Antibody variants against a PadR-family protein

The target was the transcription regulator PadR N-terminal domain-containing protein.

Target sequence: MNTDNAKSQMRKGMLEYCVLLLLSRQASYATDIIAQLKEAELIVVEGTLYPLLSRLKKDGLLSYQWQESTQGPPRKYYELTEDGRTALQELNSAWAQLTRTVDLLKQNQV

Starting antibody Fv, with the heavy and light chains each numbered sequentially: VH: QVQLVQSGAEVKKPGASVKVSCKASGYTFTNFPMHWVRQAPGQGLEWMGYIAIALNITKYNEKFKGKATMTSDTSASTAYMELSSLRSDDTAVYYCAREPYKESEALDYWGQGTTVTVSS VL: DIVMTQSPSTLSASVGDRVTITCKASQSIVNQLAWYQQKPGKAPKLLISDASTLQSGVPSRFSGSGSGTEFTLTISSLQPDDFATYFCQQFQSLPYTFGQGTKLEIK

In silico complex, binder last:
Amino acid sequence: MNTDNAKSQMRKGMLEYCVLLLLSRQASYATDIIAQLKEAELIVVEGTLYPLLSRLKKDGLLSYQWQESTQGPPRKYYELTEDGRTALQELNSAWAQLTRTVDLLKQNQV
Amino acid sequence: QVQLVQSGAEVKKPGASVKVSCKASGYTFTNFPMHWVRQAPGQGLEWMGYIAIALNITKYNEKFKGKATMTSDTSASTAYMELSSLRSDDTAVYYCAREPYKESEALDYWGQGTTVTVSS
Amino acid sequence: DIVMTQSPSTLSASVGDRVTITCKASQSIVNQLAWYQQKPGKAPKLLISDASTLQSGVPSRFSGSGSGTEFTLTISSLQPDDFATYFCQQFQSLPYTFGQGTKLEIK
């Protein structure tokens, strides 16, 4: 197993969940999402994030509105939908279960 | 310059399969979702589905699940759509169309279309 | 599925005329509507995105307006190149759906 490849796959599996977490706190621009993920040590490029945001919107989990900008063209301002908040609750539960499972297995390695 | 060049016209018998290609150039292929749209003779446009190439995720219009299979080859900058178990009512022009990844979700560039004719 | 209904189905007009094509959605699509032009034997061409944003290279005589459920495409002074079929399309939710088309013919 290539450990760099395994790390990349783990990050990709978490990206959707992390985006929903960020949007649950506050509606945001894509650039703000990138910055917040970087602060949490998860690097993502625009070529990955924008298609993900488009997919989540197409799935009905988030929506956006165009916001006027005094410094340039209008920008998309993303927020969770009601279905997005429901999906996040389900993912929170799944994450809690996964965390418990991993912690139990790590204890047994002693 | 953005270009989408599709494979040539196909004449098939009922029950056969066809695979239509859409080669992209002039942009970073993986950043932009690719959609497929059909137009039956004398009819309007009908959305078939899309592939989010960066995510390796495909979504189909329910009408075409089991009929169409959408894939991509990133090394060749080419999207594919395969139609199986062809019937005469699959006769149509099939278009690939690009979605901008930042600006809008409208389909900003289209391939020239591939005519698929199914006749006995 | 969101049903898109265009009117009229066929429109006859002369060069220099001002024409308006209407598109209705069966539910609100906010501003997530595109207009396409299609000439015989050719692929559709994007004219307007997000209800009113004119695409690069599209003549300024084309304009779009509307939000929610009712949208219009206006051509302020028809040119010979404008005789074609026009489609609206919603991209608010999947599946994407198109109007049935409006054929603009020379009178």
């Amino acid at each position: 197993m290539n450990t760099d490849n395994a790390k990349s796959q783990m990050r990709k599996g978490m990206l959707e969940y992390c985006v929903l977490l960020l949007l649950s706190r506050q509606a945001s621009y894509a650039t703000d999402i990138i910055a917040q993920l970087k602060e949490a040590e998860l690097i993502v490029v625009e070529g990955t994030l924008y298609p993900l945001l488009s997919r989540l919107k197409k799935d009905g989990l988030l929506s956006y509105q165009w916001q006027e900008s005094t410094q340039g063209p209008p920008r998309k301002y993303y927020e969770l939908t009601e279905d997005g908040r429901t999906a996040l609750q389900e993912l929170n539960s799944a994450w809690a279960q996964l965390t418990r499972t991993v912690d139990l297995l790590k204890q047994n390695q002693v | 310059q953005v270009q989408l060049v599709q494979s040539g016209a196909e004449v098939k018998k009922p029950g056969a399969s066809v695979k239509v290609s859409c080669k992209a150039s002039g942009y970073t292929f993986t950043n932009f979702p690719m959609h497929w749209v059909r137009q039956a003779p004398g009819q309007g446009l009908e959305w078939m589905g899309y592939i989010a190439i960066a995510l390796n995720i495909t979504k189909y219009n329910e009408k075409f699940k089991g009929k169409a299979t959408m894939t991509s080859d990133t090394s060749a900058s080419t999207a594919y759509m395969e139609l199986s178990s062809l019937r005469s009512d699959d006769t149509a022009v099939y278009y690939c169309a690009r979605e901008p990844y930042k600006e809008s979700e409208a389909l900003d560039y289209w391939g020239q279309g591939t005519t698929v004719t199914v006749s006995s | 599925d969101i049903v898109m209904t265009q009117s009229p189905s066929t429109l006859s007009a002369s060069v220099g005329d001002r024409v308006t094509i209407t598109c209705k959605a069966s539910q609100s699509i906010v501003n997530q509507l595109a207009w396409y032009q299609q000439k015989p034997g050719k692929a559709p061409k994007l004219l307007i995105s997000d209800a009113s944003t004119l695409q690069s290279g599209v003549p300024s005589r084309f304009s779009g307006s509307g939000s929610g459920t009712e949208f219009t495409l206006t051509i302020s002074s028809l040119q010979p190149d404008d005789f074609a079929t026009y489609f609206c399309q919603q991209f608010q939710s999947l599946p994407y759906t198109f109007g049935q088309g409006t054929k603009l013919e020379i009178k």

The structures and binding effects described here may be plausible, but all were computed and none was measured.

The first variant made the change heavy P33F in CDR-H1, where the proline had no steady contact with the target. Predicted affinity was higher than for the starting antibody, and this variant became the current lead. The phenylalanine packed against target P51, S54 and K58, while heavy A54 lost its contact with target P51 and heavy Y101 lost those with target E46 and G47. The larger ring probably filled space that proline had left empty, outweighing those losses.

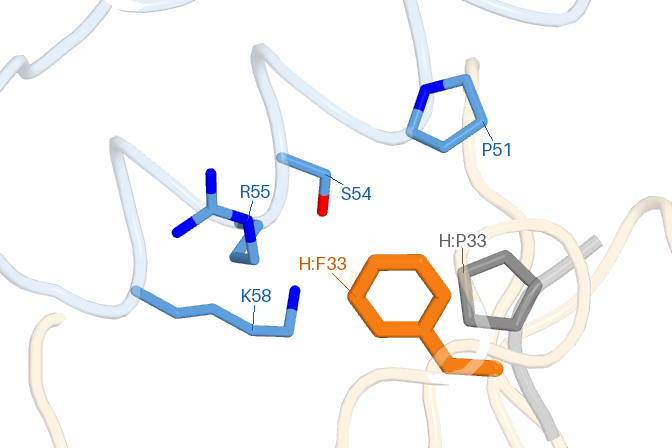
Heavy P33F, with the old side chain in gray, the new one in orange, and target P51, S54, R55 and K58 in blue. Here and below, any dashes link polar atoms that lie close in one sampled model; some don't hold up in repeat predictions, and the text doesn't count them.

In CDR-H3, heavy Y101R replaced a tyrosine that lay against target Y50 and P51. The change was expected to hurt binding and was not kept. Arginine still touched target Y50 and formed a salt bridge with target E46, and light D50 gained a hydrogen bond to target W66, but position 101 no longer met P51. An aromatic ring may suit this tyrosine and proline surface better than a flexible, charged side chain.

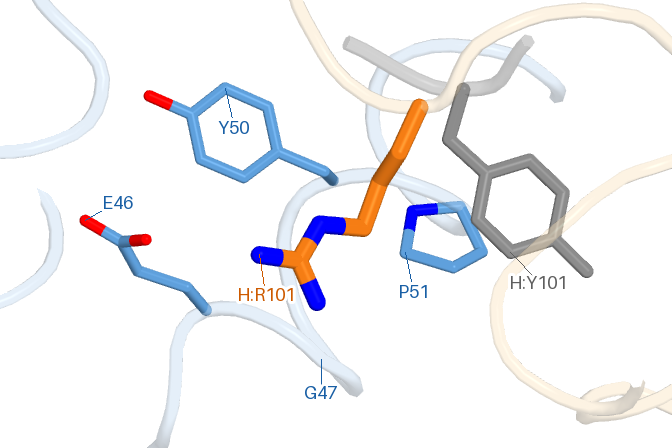
Heavy Y101R beside target E46, G47, Y50 and P51.

Heavy K102I altered the neighboring lysine, which formed a salt bridge with target E46 and rested on target Y50. Predicted affinity was far lower, so the current lead stood. The complex could not be modelled with confidence, leaving no new contacts to interpret. Lysine offers a long hydrocarbon stem and a positive tip, and the short, branched isoleucine presumably lacked the reach and charge needed here.

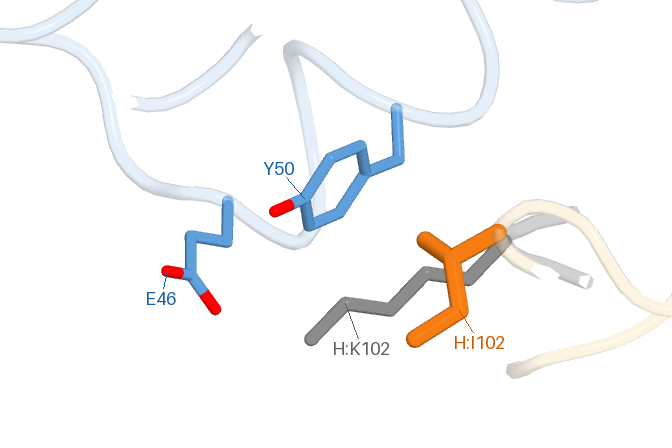
Heavy K102I with target E46 and Y50.

The change heavy I57E, in CDR-H2, put a glutamate where isoleucine had packed against target R55. It was expected to help, and it joined P33F in the current lead. Glutamate preserved the packing and added a salt bridge to R55, although the bridge between heavy K59 and target D59 disappeared. Pairing with the arginine's charge was apparently worth that exchange.

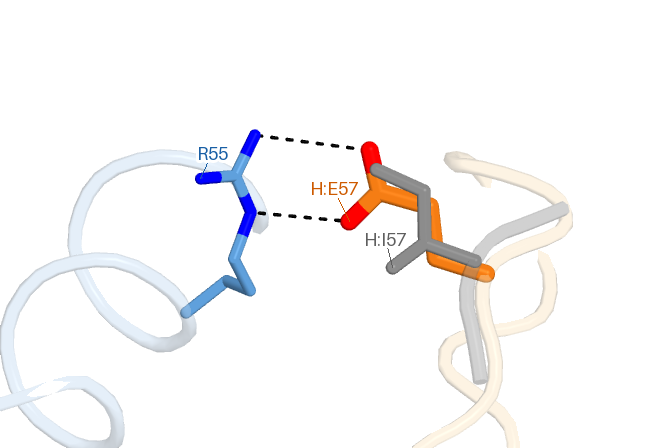
Heavy I57E next to target R55.

Heavy E99 in CDR-H3 formed a salt bridge with target K58, and the next variant shortened it through E99S. This gave much lower predicted affinity and was set aside. Serine made no lasting contact with the target, and the loop's other contacts shifted: the backbone hydrogen bonding to target K76 passed from heavy Y101 to heavy K102 and E103, and packing was lost at target S54 and Y64. Heavy K59 regained its bridge to target D59, but that seemingly could not make up for losing a negative charge beside K58.

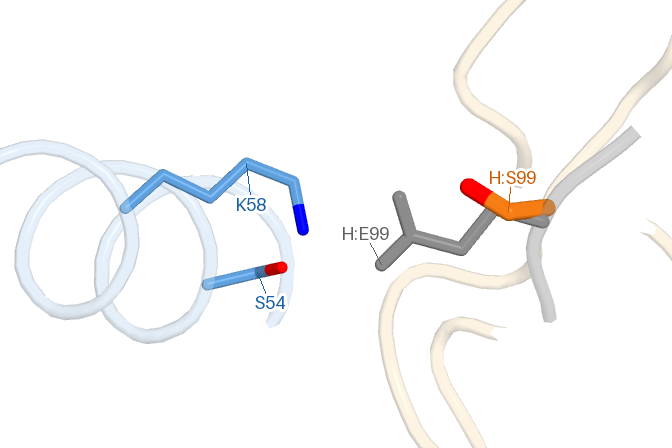
Heavy E99S with target S54 and K58.

Heavy Y50F removed the hydroxyl from a CDR-H2 tyrosine that leaned on target K58. Predicted affinity was about the same, and the tyrosine stayed. Phenylalanine packed against the same lysine, and the bridge from heavy K59 to target D59 reappeared. The ring, which both residues share, was probably the useful part.

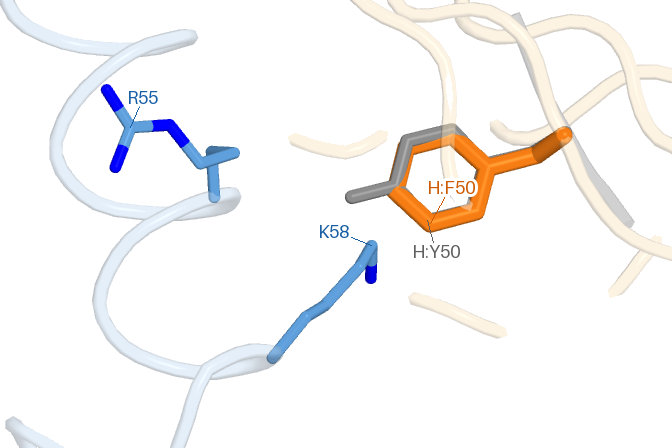
Heavy Y50F near target R55 and K58.

In CDR-L3, light Q92K changed a residue whose backbone hydrogen-bonded to target K57. The change was expected to neither help nor hurt, and it was not carried forward. Lysine made the same bond, as often happens when a contact uses main-chain atoms and leaves the side chain free.

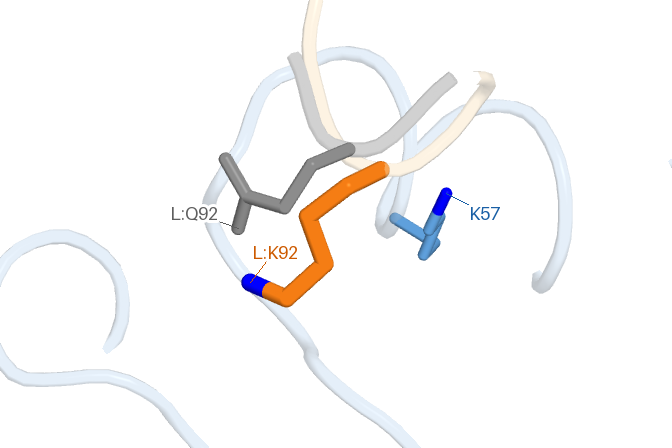
Light Q92K beside target K57.

Further along that loop, light Y96V replaced a tyrosine that hydrogen-bonded to target K58. Predicted affinity hardly moved, leaving the current lead in place. Valine had no stable target contact. The contacts of heavy F33 with target P51 and light Q92 with target K57 also lapsed, while the CDR-H3 backbone gained a bond to target S54 and rearranged its bonding to target K76. Either the tyrosine's bond contributed little or these adjustments offset its loss.

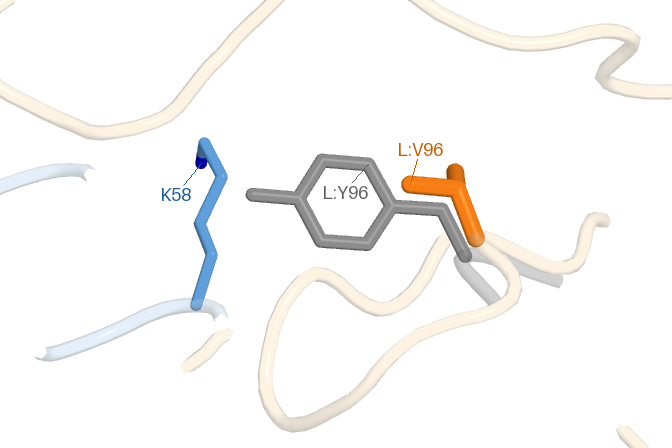
Light Y96V with target K58.

Heavy E105M exchanged a CDR-H3 glutamate for methionine. The glutamate formed salt bridges with target K57 and K58, hydrogen-bonded to target Y64, and packed against K57 and Y64. The change was expected to hurt badly and was dropped. No reliable bound arrangement emerged. Methionine has comparable length but no charge, which suggests that the carboxylate was what mattered beside these lysines.

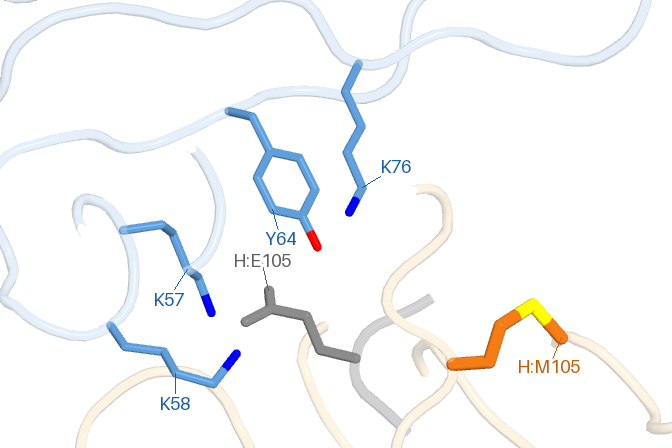
Heavy E105M among target K57, K58, Y64 and K76.

Back in CDR-H2, heavy A52L enlarged an alanine that made no consistent contact with the target. Predicted affinity was higher, and the current lead now carried A52L along with P33F and I57E. Leucine settled against target P51 and R55, while heavy F33 gave up its contact with P51. Heavy Y101 lost its contacts with target S54 and K76, and the backbone of heavy E103 bonded to K76 instead. The gain probably came from burying the proline ring and the nonpolar stem of the arginine.

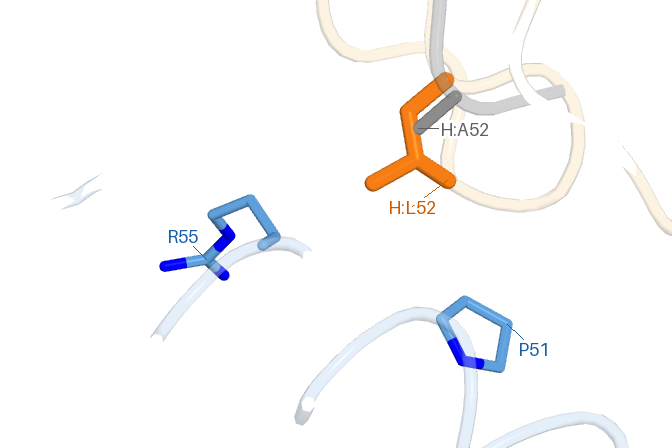
Heavy A52L beside target P51 and R55.

Heavy E105S revisited the glutamate that engaged target K57, K58 and Y64, this time with a small polar residue. The variant had far lower predicted affinity and was discarded. Serine only grazed target Y64 and K76. Taken with the methionine result, this implied that neither length nor polarity alone could stand in for a negative charge able to reach the lysines.

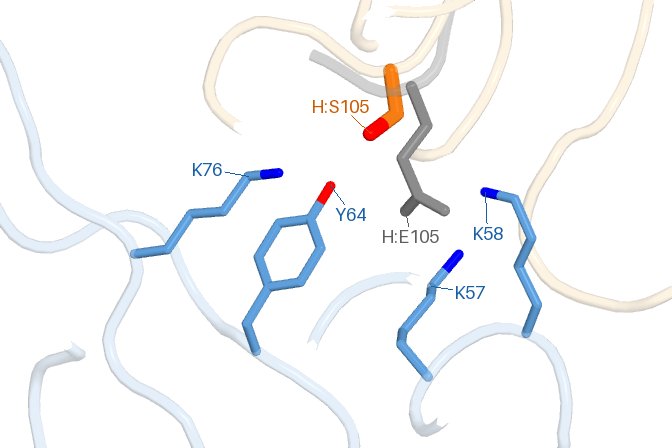
Heavy E105S among target K57, K58, Y64 and K76.

Light F91 in CDR-L3 hydrogen-bonded to target K57 through its backbone, and F91L swapped its ring for a branched side chain. This was expected to hurt, so phenylalanine was retained. The backbone bond survived, and heavy Y101 gained a backbone bond to target S54, so the contacts did not explain the result. The ring might help support the surrounding antibody loops.

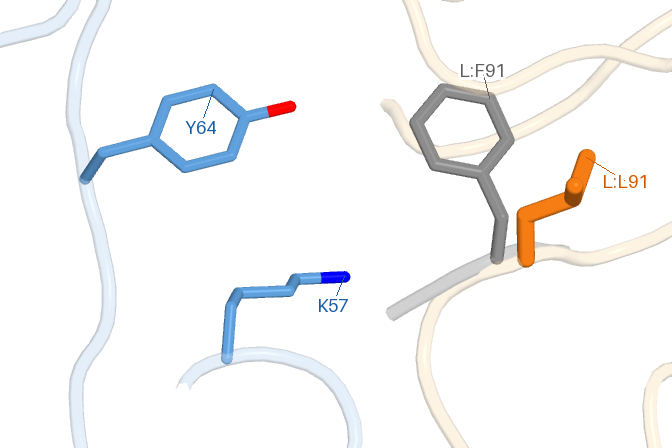
Light F91L with target K57 and Y64.

Heavy E103W introduced tryptophan at a CDR-H3 position whose backbone bonded to target K76. Predicted affinity came out lower, and the change was left behind. Tryptophan merely brushed target W66 and the bond to K76 was gone, though the heavy Y101 backbone picked up a bond to target S54. The bulky ring may have disturbed the loop without finding much surface to cover.

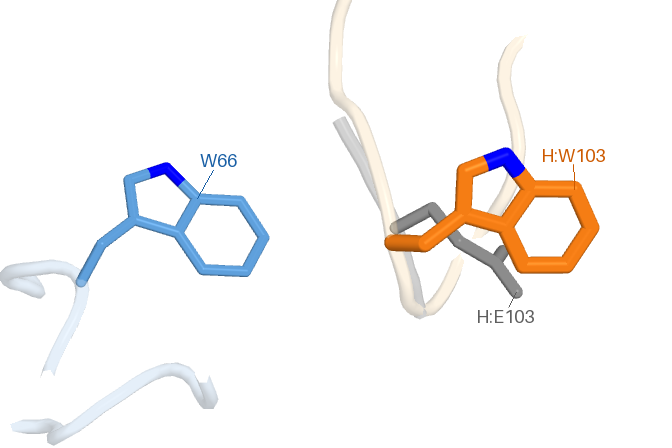
Heavy E103W near target W66.

In CDR-L1, light Q32R replaced a glutamine that hydrogen-bonded to target K57. With predicted affinity essentially unchanged, the current lead was kept. Arginine instead packed against target Y64 and hydrogen-bonded to its backbone, apparently an exchange of interactions of similar worth.

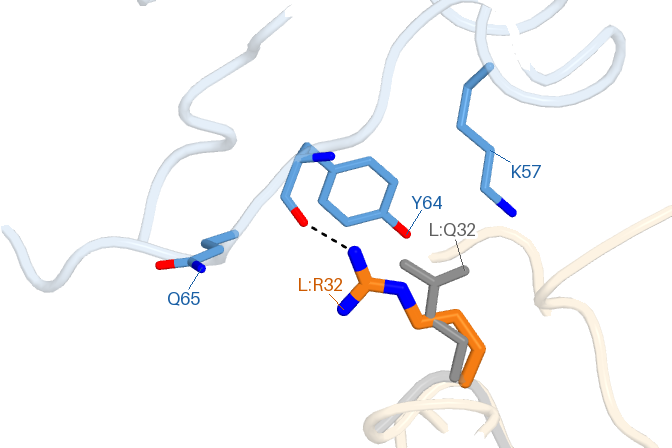
Light Q32R with target K57, Y64 and Q65.

Heavy E103S put serine in place of the glutamate whose backbone bonded to target K76. The change was expected to make little difference and was not adopted. Serine maintained the backbone bond. Set beside the tryptophan variant, this suggested that the charge here was dispensable as long as the main chain could stay in position.

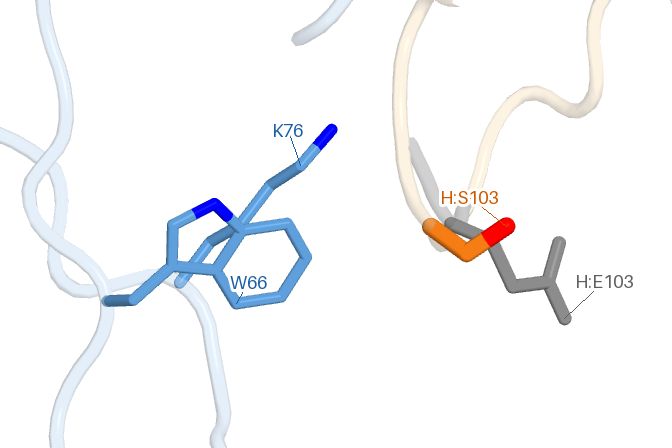
Heavy E103S beside target W66 and K76.

Light Y96W placed a larger ring where the CDR-L3 tyrosine hydrogen-bonded to target K58. Predicted affinity stayed level with the current lead, which kept its tyrosine. Tryptophan packed against K58 in place of the hydrogen bond. Since valine had also been tolerated, this position seemed to depend little on any particular contact.

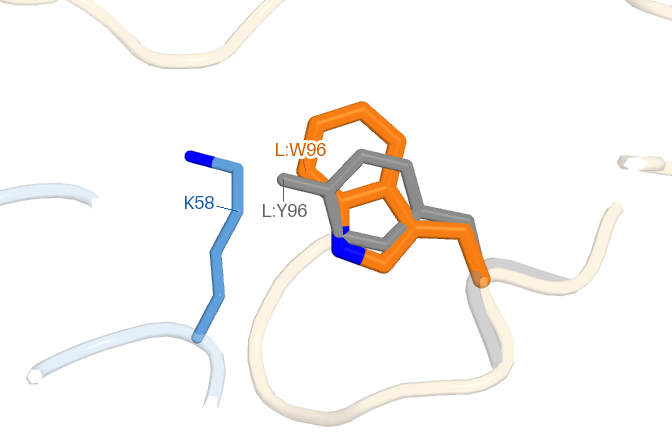
Light Y96W next to target K58.

The best design overall combined heavy P33F, A52L and I57E. Its predicted affinity was far higher than that of the starting antibody, and its interface was modelled with confidence.

Final sequence: VH: QVQLVQSGAEVKKPGASVKVSCKASGYTFTNFFMHWVRQAPGQGLEWMGYILIALNETKYNEKFKGKATMTSDTSASTAYMELSSLRSDDTAVYYCAREPYKESEALDYWGQGTTVTVSS VL: DIVMTQSPSTLSASVGDRVTITCKASQSIVNQLAWYQQKPGKAPKLLISDASTLQSGVPSRFSGSGSGTEFTLTISSLQPDDFATYFCQQFQSLPYTFGQGTKLEIK

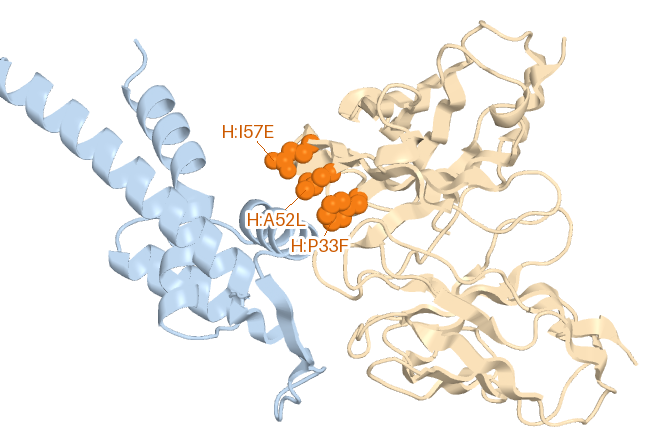
The whole final complex, with the target in pale blue, the antibody in pale orange, and the side chains changed by heavy P33F, A52L and I57E as orange spheres.

The predictions favored a binder that met the target's basic helical surface with acidic side chains: heavy E105 for target K57 and K58, heavy E99 for K58, and heavy E57 for target R55. The opposite pairing, heavy K102 with target E46, was also strongly preferred. Around these charges, the models favored aromatic or nonpolar side chains, with heavy F33 against target S54 and K58, heavy L52 against target P51 and R55, and heavy Y101 against target Y50 and P51.

By these predictions, the changes most worth avoiding were neutral replacements for heavy E99, K102 or E105, followed by loss of the ring at heavy 101 or light 91 and a bulky residue at heavy 103. Light 32, 92 and 96 tolerated the changes tried, as did heavy 50 with its ring intact and heavy 103 with a small side chain, but none of those variants was expected to bind more tightly.